Target, a carboxylesterase: MTTDLPLLDCIEIETAPNPTHAVVWLHGLGADGNDFAPIVPELQSVLPPAVRFVFPNAPVQPVTINGGMAMRSWYDILGQDLVRREDGDGIRASELAVRALLRRENARGIPTGRIVLAGFSQGCAMTLHTGLRLPEKLAGMIALSGYLPLADTATAERQPANQDTPIFMAHGLYDPVVQLARAEASRQTLQSLGYDVRWHTYPMPHSVCAPEVNDIAQFLASVLR

Starting binder, a 126-residue nanobody: QVQLVESGGGLVQPGGSLRLSCVASGFTFSSGEFIVMGWFRQAPGKEREGLSRIYGRNSGITSYSDSVKGRFTISRDNAKNTVYLQMNSLKPEDTAVYYCARRPLFRGAAFGWDYWGQGTQVTVSS

The two are predicted to dock like this:
Amino acid sequence: MTTDLPLLDCIEIETAPNPTHAVVWLHGLGADGNDFAPIVPELQSVLPPAVRFVFPNAPVQPVTINGGMAMRSWYDILGQDLVRREDGDGIRASELAVRALLRRENARGIPTGRIVLAGFSQGCAMTLHTGLRLPEKLAGMIALSGYLPLADTATAERQPANQDTPIFMAHGLYDPVVQLARAEASRQTLQSLGYDVRWHTYPMPHSVCAPEVNDIAQFLASVLR
Amino acid sequence: QVQLVESGGGLVQPGGSLRLSCVASGFTFSSGEFIVMGWFRQAPGKEREGLSRIYGRNSGITSYSDSVKGRFTISRDNAKNTVYLQMNSLKPEDTAVYYCARRPLFRGAAFGWDYWGQGTQVTVSS
Repeated sequence: MTTDLPLLDCIEIETAPNPTHAVVWLHGLGADGNDFAPIVPELQSVLPPAVRFVFPNAPVQPVTINGGMAMRSWYDILGQDLVRREDGDGIRASELAVRALLRRENARGIPTGRIVLAGFSQGCAMTLHTGLRLPEKLAGMIALSGYLPLADTATAERQPANQDTPIFMAHGLYDPVVQLARAEASRQTLQSLGYDVRWHTYPMPHSVCAPEVNDIAQFLASVLR
Repeated sequence: QVQLVESGGGLVQPGGSLRLSCVASGFTFSSGEFIVMGWFRQAPGKEREGLSRIYGRNSGITSYSDSVKGRFTISRDNAKNTVYLQMNSLKPEDTAVYYCARRPLFRGAAFGWDYWGQGTQVTVSS
């Protein structure tokens, strides 16, 4: 089968040669793969010796809510108060791109059971959307400062492979970009479907704080052996 | 209060070198909030241009714009609470006011730089 889409350009950091585990980390709206790359030195001491971190760059595309301004995004943000519609086509296109990256890790010798999928903001949404629908078990999911997109479709489309996969889910108490209530609704949906959600909140806005990074490190140590 | 003070600017001939310093006070690089330190420049009539960044509290992760990659090197001395920009192979088009800046890490592109120095003039002229 010929490739329909090229692989996303990525920033990669290997903590040692011959990686045995991987973390694929999805950035937020308007950022790029460099945004979270600096987290690696903060995590490295508690991880397996040889981990590949993969920070893909989302495509540059127009974003409707920002007046059509082109920026790196996983999906479009179509509206606010009057009509709440999600860009389902964009989310599903990005899901395919993320799955292709996971398959590349498999081709590079890392089974899916040794991969953590992580994301912040839009990247969080893509992590939950993709992880729930992935037919192979991830080591874990890290879902930061975002929400569960296309929630109405999750029951019908989810795959059993990740039913028991731990989900680290975290949010800022006074996040003005993704309100806490939306993250809480997403948590409740995931928990109602039986997922292992490990919920955390911190006194911060739309951000990642030092106590959060420490908690992420402990989570990674537990799921990456 | 957070303050950033640049120094080390001046007049230099093309092909020459300068080392800029940015002394930080009101915070430390190795503790507290995760931050990014950066160097910018602004030439007369042009928009401010990002040149280089150094990330994390103790890490040496760095990045560079294409216009200075290979010629400029950012570094940090946590004990002196100082960020440096070593500028080699200077060209007349490097003439600008150079600024040190700070922003929080892990907030995405939607958040800007929250502290700026007053700047130091670099003039590259024969």

The site combined a helical stretch of the target, from Asn34 to Glu42, with the loop around Gly30 and the segment from His206 to Val213. Much of it was nonpolar, with acidic side chains at Asp35 and Glu42. Both chains are numbered sequentially, so nanobody positions do not follow an antibody numbering scheme.

In the starting binder, Phe34 of CDR1 lay against target Glu42, Cys209, Ala210 and Val213. In CDR2, Tyr55 rested on target Pro38, Ile61 covered Ala37 and Pro38, and Arg57 formed a salt bridge with Glu42. CDR3 placed Leu105 on target Pro38, Phe106 against Phe36, Ile39 and Val208, Ala109 on Gly30, and Phe111 on His206. All structures and binding outcomes here were computed, not measured.

## Variant 1: position 61

The p.Ile61Phe variant was predicted to leave the binder about as able to bind the target as before. The new CDR2 ring kept target Pro38 but lost Ala37. Elsewhere, binder Arg107 gained contact with target Ser207, while binder Arg57 lost its salt bridge to Glu42. Gains and losses may have cancelled, and the starting design remained the current lead.

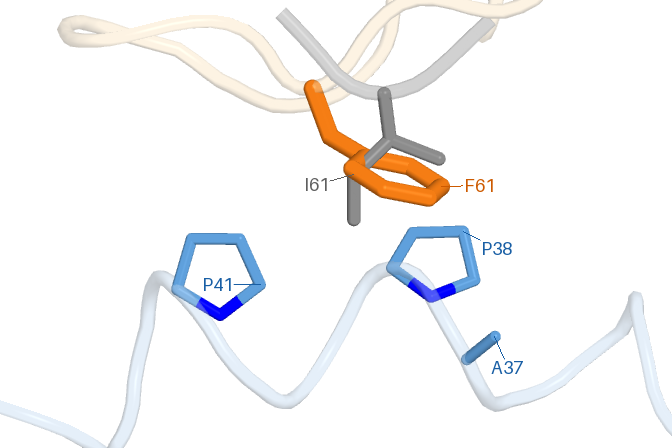
Close-up of p.Ile61Phe, with the old side chain in gray, the new one in orange, and target Ala37, Pro38 and Pro41 in blue. Each close-up shows one of several predicted models, with close polar atoms joined by dashes; only those that persist from model to model count as bonds in the text.

## Variant 2: positions 34, 57 and 107

With p.Phe34Trp/p.Arg57Tyr/p.Arg107Leu, the binder was expected to bind far less tightly. No reliable complex emerged, so the new contacts were unknown. Tryptophan may have crowded the patch around target Cys209 and Val213, and tyrosine could not replace Arg57's charge opposite Glu42. Binder Arg107 had only grazed target His206. The three effects could not be separated, and none of the mutations was kept.

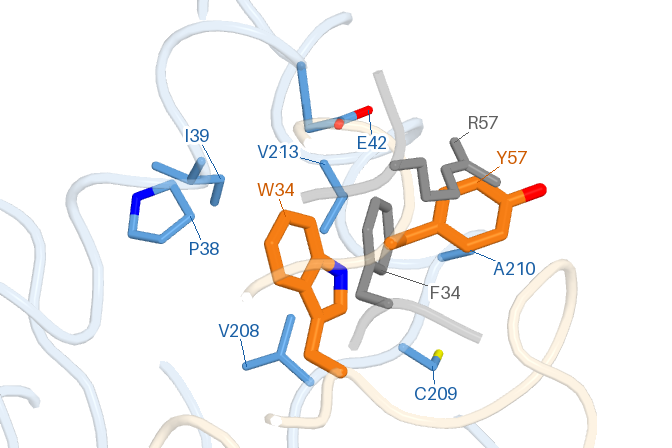
The p.Phe34Trp/p.Arg57Tyr mutations beside target Pro38, Glu42, Cys209, Ala210 and Val213.

## Variant 3: positions 53, 58 and 61

After p.Arg53Thr/p.Asn58His/p.Ile61Phe, the predicted affinity was higher. Binder Asn58 had made no stable contact, whereas His58 lay on target Pro41 and hydrogen-bonded to Glu42. Phe61 kept target Ala37 and Pro38 and extended to Ile13 and Pro41, a nonpolar surface suited to a broad ring. Position 53 had no lasting contact before or after.

Binder Tyr55 also gained a hydrogen bond to target Glu42, Arg57 packed against that glutamate, and Arg107 met target Ser207. Since Phe61 alone had been neutral, the gain apparently needed at least one of its companions. This variant became the current lead.

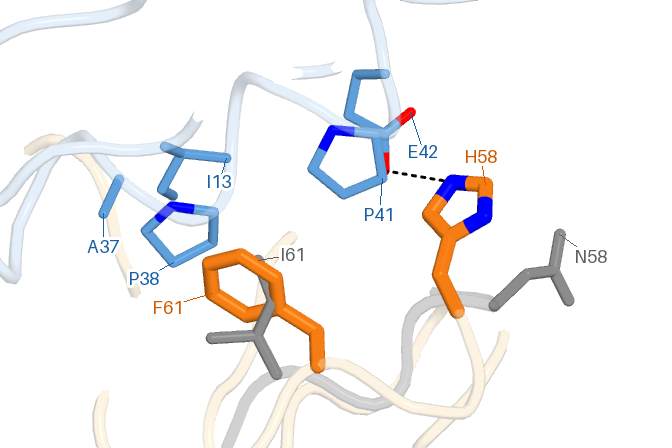
The p.Asn58His/p.Ile61Phe mutations with target Ile13, Ala37, Pro38, Pro41 and Glu42.

## Variant 4: positions 57 and 109

Per the model, p.Arg57Lys/p.Ala109Leu probably impaired recognition of the target severely, and it was dropped. The binder could not be placed with confidence. Lysine preserved the charge facing target Glu42, but lacked arginine's reach and flat hydrogen-bonding group. Binder Ala109 had sat directly on target Gly30, where leucine may not have fitted. Either mutation could have been responsible.

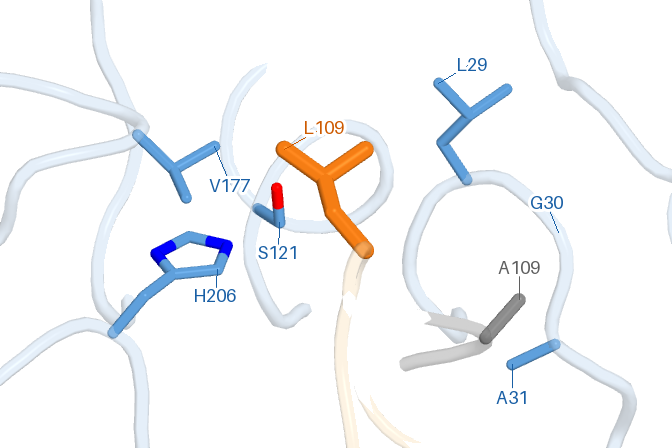
The p.Ala109Leu mutation laid onto the earlier design's pose, near target Leu29, Gly30, Ala31 and His206.

## Variant 5: positions 57 and 108

When p.Arg57Leu/p.Gly108Asn was made, predicted binding went down sharply, leaving the current lead in place. There was no dependable bound structure. Leucine removed the charge that had paired with target Glu42. Binder Gly108 had hydrogen-bonded through its backbone to target Asp35, and adding a side chain may have disturbed the CDR3 shape that allowed this.

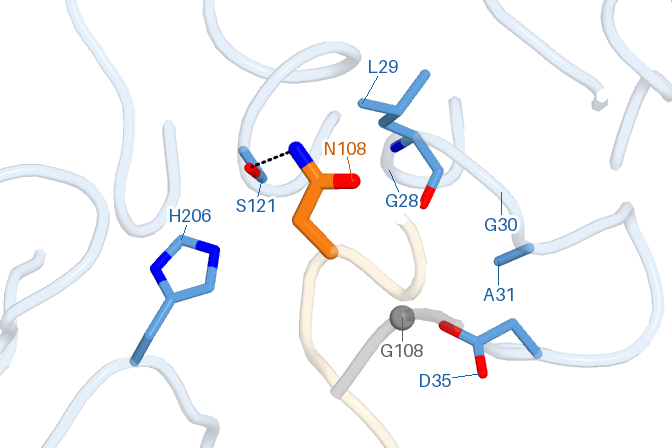
The p.Gly108Asn mutation among target Leu29, Gly30, Ala31, Asp35 and His206.

## Variant 6: positions 58 and 61

The model indicated that p.His58Asn/p.Phe61Ile greatly weakened the interface, and it was not kept. Asn58 lost histidine's contacts with target Pro41 and Glu42, while Ile61 touched only Pro41, giving up Ile13, Ala37 and Pro38. This reversion left Thr53 as the sole difference from the start, so threonine alone did not account for the earlier gain.

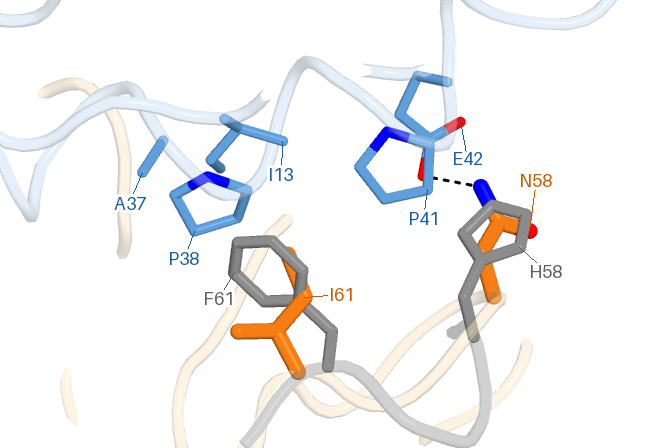
The p.His58Asn/p.Phe61Ile mutations facing target Ile13, Ala37, Pro38, Pro41 and Glu42.

## Variant 7: positions 61 and 111

The p.Phe61Ile/p.Phe111Gly variant was predicted to leave the binder much less able to bind. Ile61 again held only target Pro41, and Gly111 lost a faint contact with target His206. Binder His58 let go of Pro41 and Glu42, and Arg57 lost its packing on Glu42, suggesting that the Phe61 ring had helped seat CDR2. A new backbone hydrogen bond between binder Gly32 and target Ala210 did not compensate, and the variant was set aside.

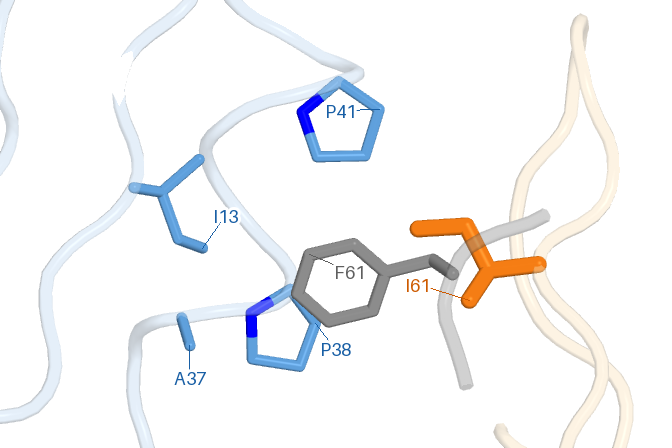
The p.Phe61Ile mutation beside target Ile13, Ala37, Pro38 and Pro41.

## Variant 8: positions 55, 58 and 103

With p.Tyr55Phe/p.His58Phe/p.Arg103Tyr, the binder was expected to bind much less tightly, and the current lead stood. No convincing complex was obtained. Binder Tyr55 and His58 had each combined ring packing on target Pro41 with a hydrogen bond to Glu42. Phenylalanine could offer only the packing, perhaps leaving the acid short of polar partners. Binder Arg103 had merely brushed target Asn34, but its replacement may also have contributed.

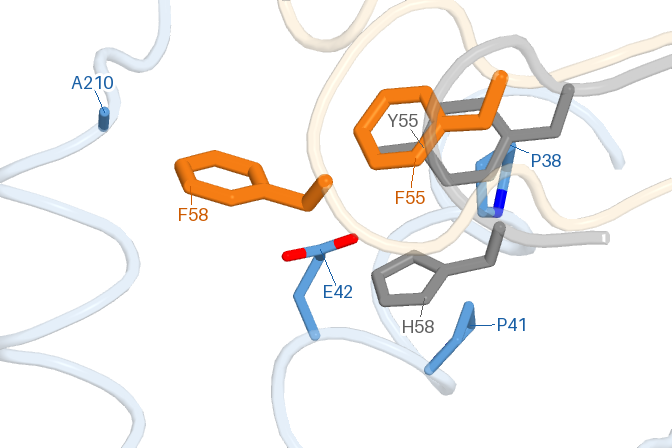
The p.Tyr55Phe/p.His58Phe mutations with target Pro38, Pro41, Glu42 and Ala210.

## Variant 9: positions 107 and 108

After p.Arg107Tyr/p.Gly108Ala, the computed affinity was far lower. In the current lead, the backbones of binder Phe106, Arg107 and Gly108 all hydrogen-bonded to target Asp35. Those bonds disappeared, as did Phe106's packing on Asp35, and Tyr107 only skimmed target His206 and Ser207. The new side chains probably changed how the loop presented its backbone to the aspartate. Neither was carried forward.

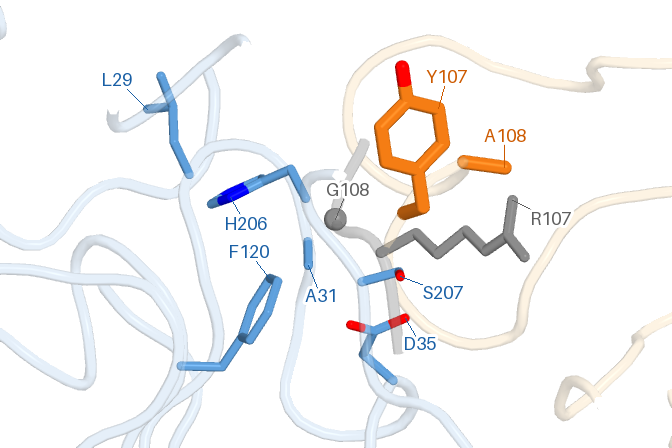
The p.Arg107Tyr/p.Gly108Ala mutations near target Asp35, Phe120, His206 and Ser207.

## Variant 10: position 34

Per the model, p.Phe34Tyr probably impaired recognition badly, and it was discarded. Tyr34 kept the packing on target Glu42, Cys209, Ala210 and Val213 and added a hydrogen bond to Glu42, so its own contacts did not explain the result. Farther away, binder Phe111 gained target Val177, but His58 lost Pro41, Arg107 lost Ser207, and Gly108 lost its bond to Asp35. Accommodating the hydroxyl may have shifted the whole binder.

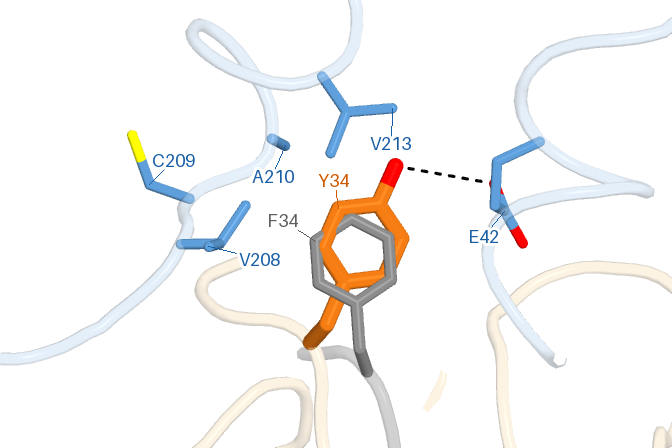
The p.Phe34Tyr mutation beside target Glu42, Val208, Cys209, Ala210 and Val213.

## Variant 11: positions 34 and 107

When p.Phe34Trp/p.Arg107Gln was made, modelled binding fell steeply, and the current lead was unchanged. No trustworthy pose was found. Glutamine replaced an arginine that had lain on target Ser207 and bonded through its backbone to Asp35. Tryptophan's effect was not isolated, but every variant enlarging binder Phe34 had fared poorly, consistent with limited room near target Cys209 and Val213.

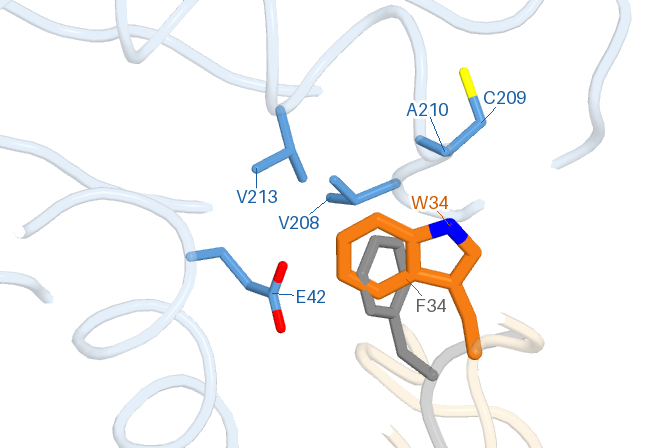
The p.Phe34Trp mutation with target Glu42, Val208, Cys209, Ala210 and Val213.

## Variant 12: positions 58, 61 and 111

The model indicated that p.His58Asn/p.Phe61Ile/p.Phe111Gly weakened the interface by a wide margin, and it was not retained. Asn58 scarcely reached target Glu42, Ile61 again kept only Pro41, and Gly111 made no stable contact. Binder Arg107 also lost its backbone bond to target Asp35. The two CDR2 reversions had already been damaging without Gly111, so this said little about position 111.

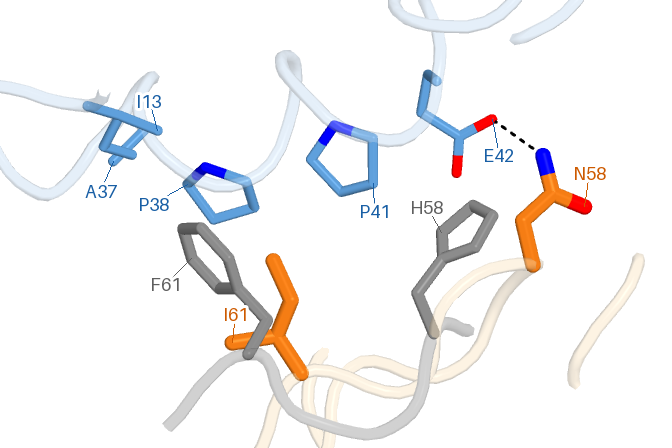
The p.His58Asn/p.Phe61Ile mutations alongside target Ile13, Ala37, Pro38, Pro41 and Glu42.

## Variant 13: position 104

The p.Pro104Arg variant was predicted to leave the binder better able to bind, and it became the current lead. Neither residue at this CDR3 position made a lasting target contact, but nearby Phe106 gained a backbone-to-backbone hydrogen bond with target Val208. Proline restricts backbone geometry, so replacing it may have let the loop settle more closely into the site.

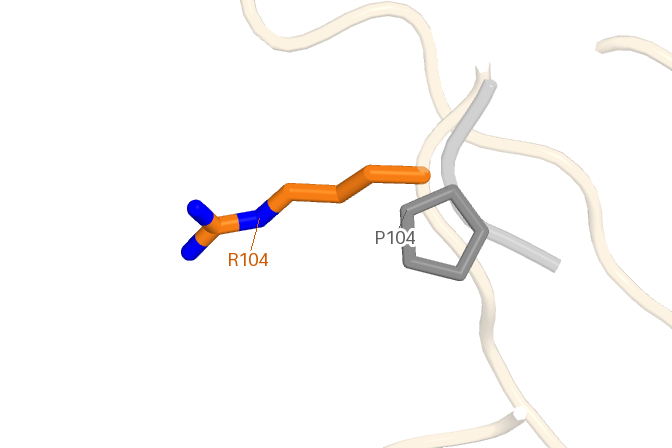
The p.Pro104Arg mutation, with no target residue close enough to be drawn.

## Variant 14: position 106

With p.Phe106His, the binder was expected to bind far less tightly, so phenylalanine stayed. The variant gave no reliable complex. Binder Phe106 had nestled among target Asp35, Phe36, Pro38, Ile39 and Val208, with backbone bonds to Asp35 and Val208. The smaller, more polar histidine probably suited this largely hydrophobic pocket poorly. As a lone mutation, it pointed directly to Phe106 as an anchor.

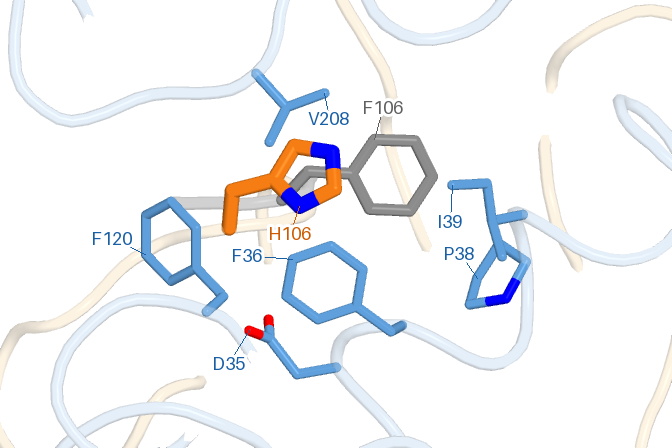
The p.Phe106His mutation among target Asp35, Phe36, Pro38, Ile39, Phe120 and Val208.

## Variant 15: positions 37 and 111

After p.Met37Val/p.Phe111Gly, the predicted affinity was higher, and this variant became the current lead. Binder position 37, in CDR1, had no stable target contact either way, and Gly111 gave up only a marginal touch on target His206. Binder Tyr55 gained packing on target Pro41 and Glu42, while His58 lost its hydrogen bond to Glu42.

The benefit appeared indirect and could not be assigned to either mutation. It did suggest that the CDR2 reversions, more than Gly111, had harmed variants 7 and 12, although the backgrounds differed.

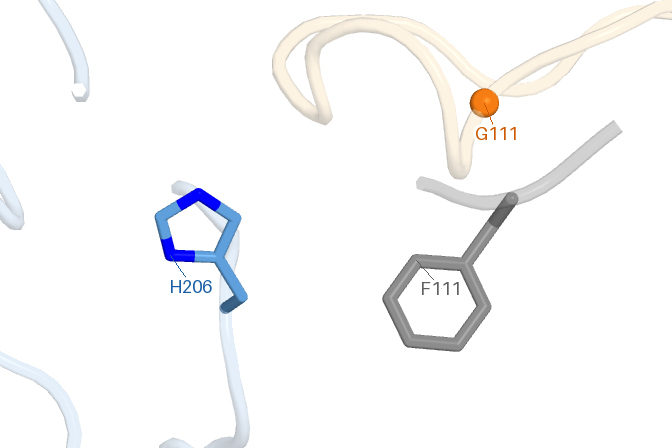
The p.Phe111Gly mutation beside target His206.

## The resulting design

Variant 15 was the best overall and was predicted to bind far better than the start. It carried p.Met37Val/p.Arg53Thr/p.Asn58His/p.Ile61Phe/p.Pro104Arg/p.Phe111Gly.

Final sequence: QVQLVESGGGLVQPGGSLRLSCVASGFTFSSGEFIVVGWFRQAPGKEREGLSTIYGRHSGFTSYSDSVKGRFTISRDNAKNTVYLQMNSLKPEDTAVYYCARRRLFRGAAGGWDYWGQGTQVTVSS

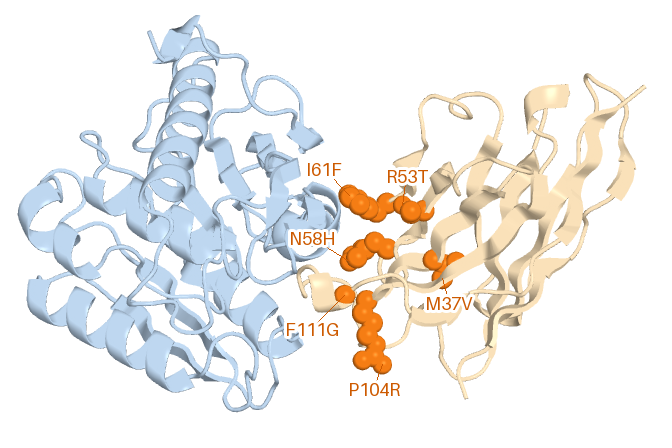
The whole final complex, with the target in pale blue, the binder in pale orange, and side chains that differ from the start as orange spheres.

## What this target wants

The predictions favored phenylalanine at three binder positions: 106 against target Phe36, Ile39 and Val208; 34 against Cys209, Ala210 and Val213; and 61 across Ile13, Ala37, Pro38 and Pro41. Single mutations supported the first two, whereas Phe61 reached its full patch only once Thr53 and His58 were present.

They also favored polar partners for the target's acids. Glu42 took a hydrogen bond from binder Tyr55 and a salt bridge from Arg57, with His58 resting on neighboring Pro41. Asp35 was held by the backbone of binder residues 106 to 108, in a loop that did best with Arg107 and the small Gly108 and Ala109. Away from direct contact, Arg104 and the Val37/Gly111 pair were preferred.

The clearest things to avoid were a larger or more polar ring at 34, histidine at 106, and reverting 58 and 61 together. Variants that replaced Arg57, stripped the polar groups from 55 and 58, or enlarged 108 or 109 also had much weaker predicted binding, though none of those mutations was tested alone.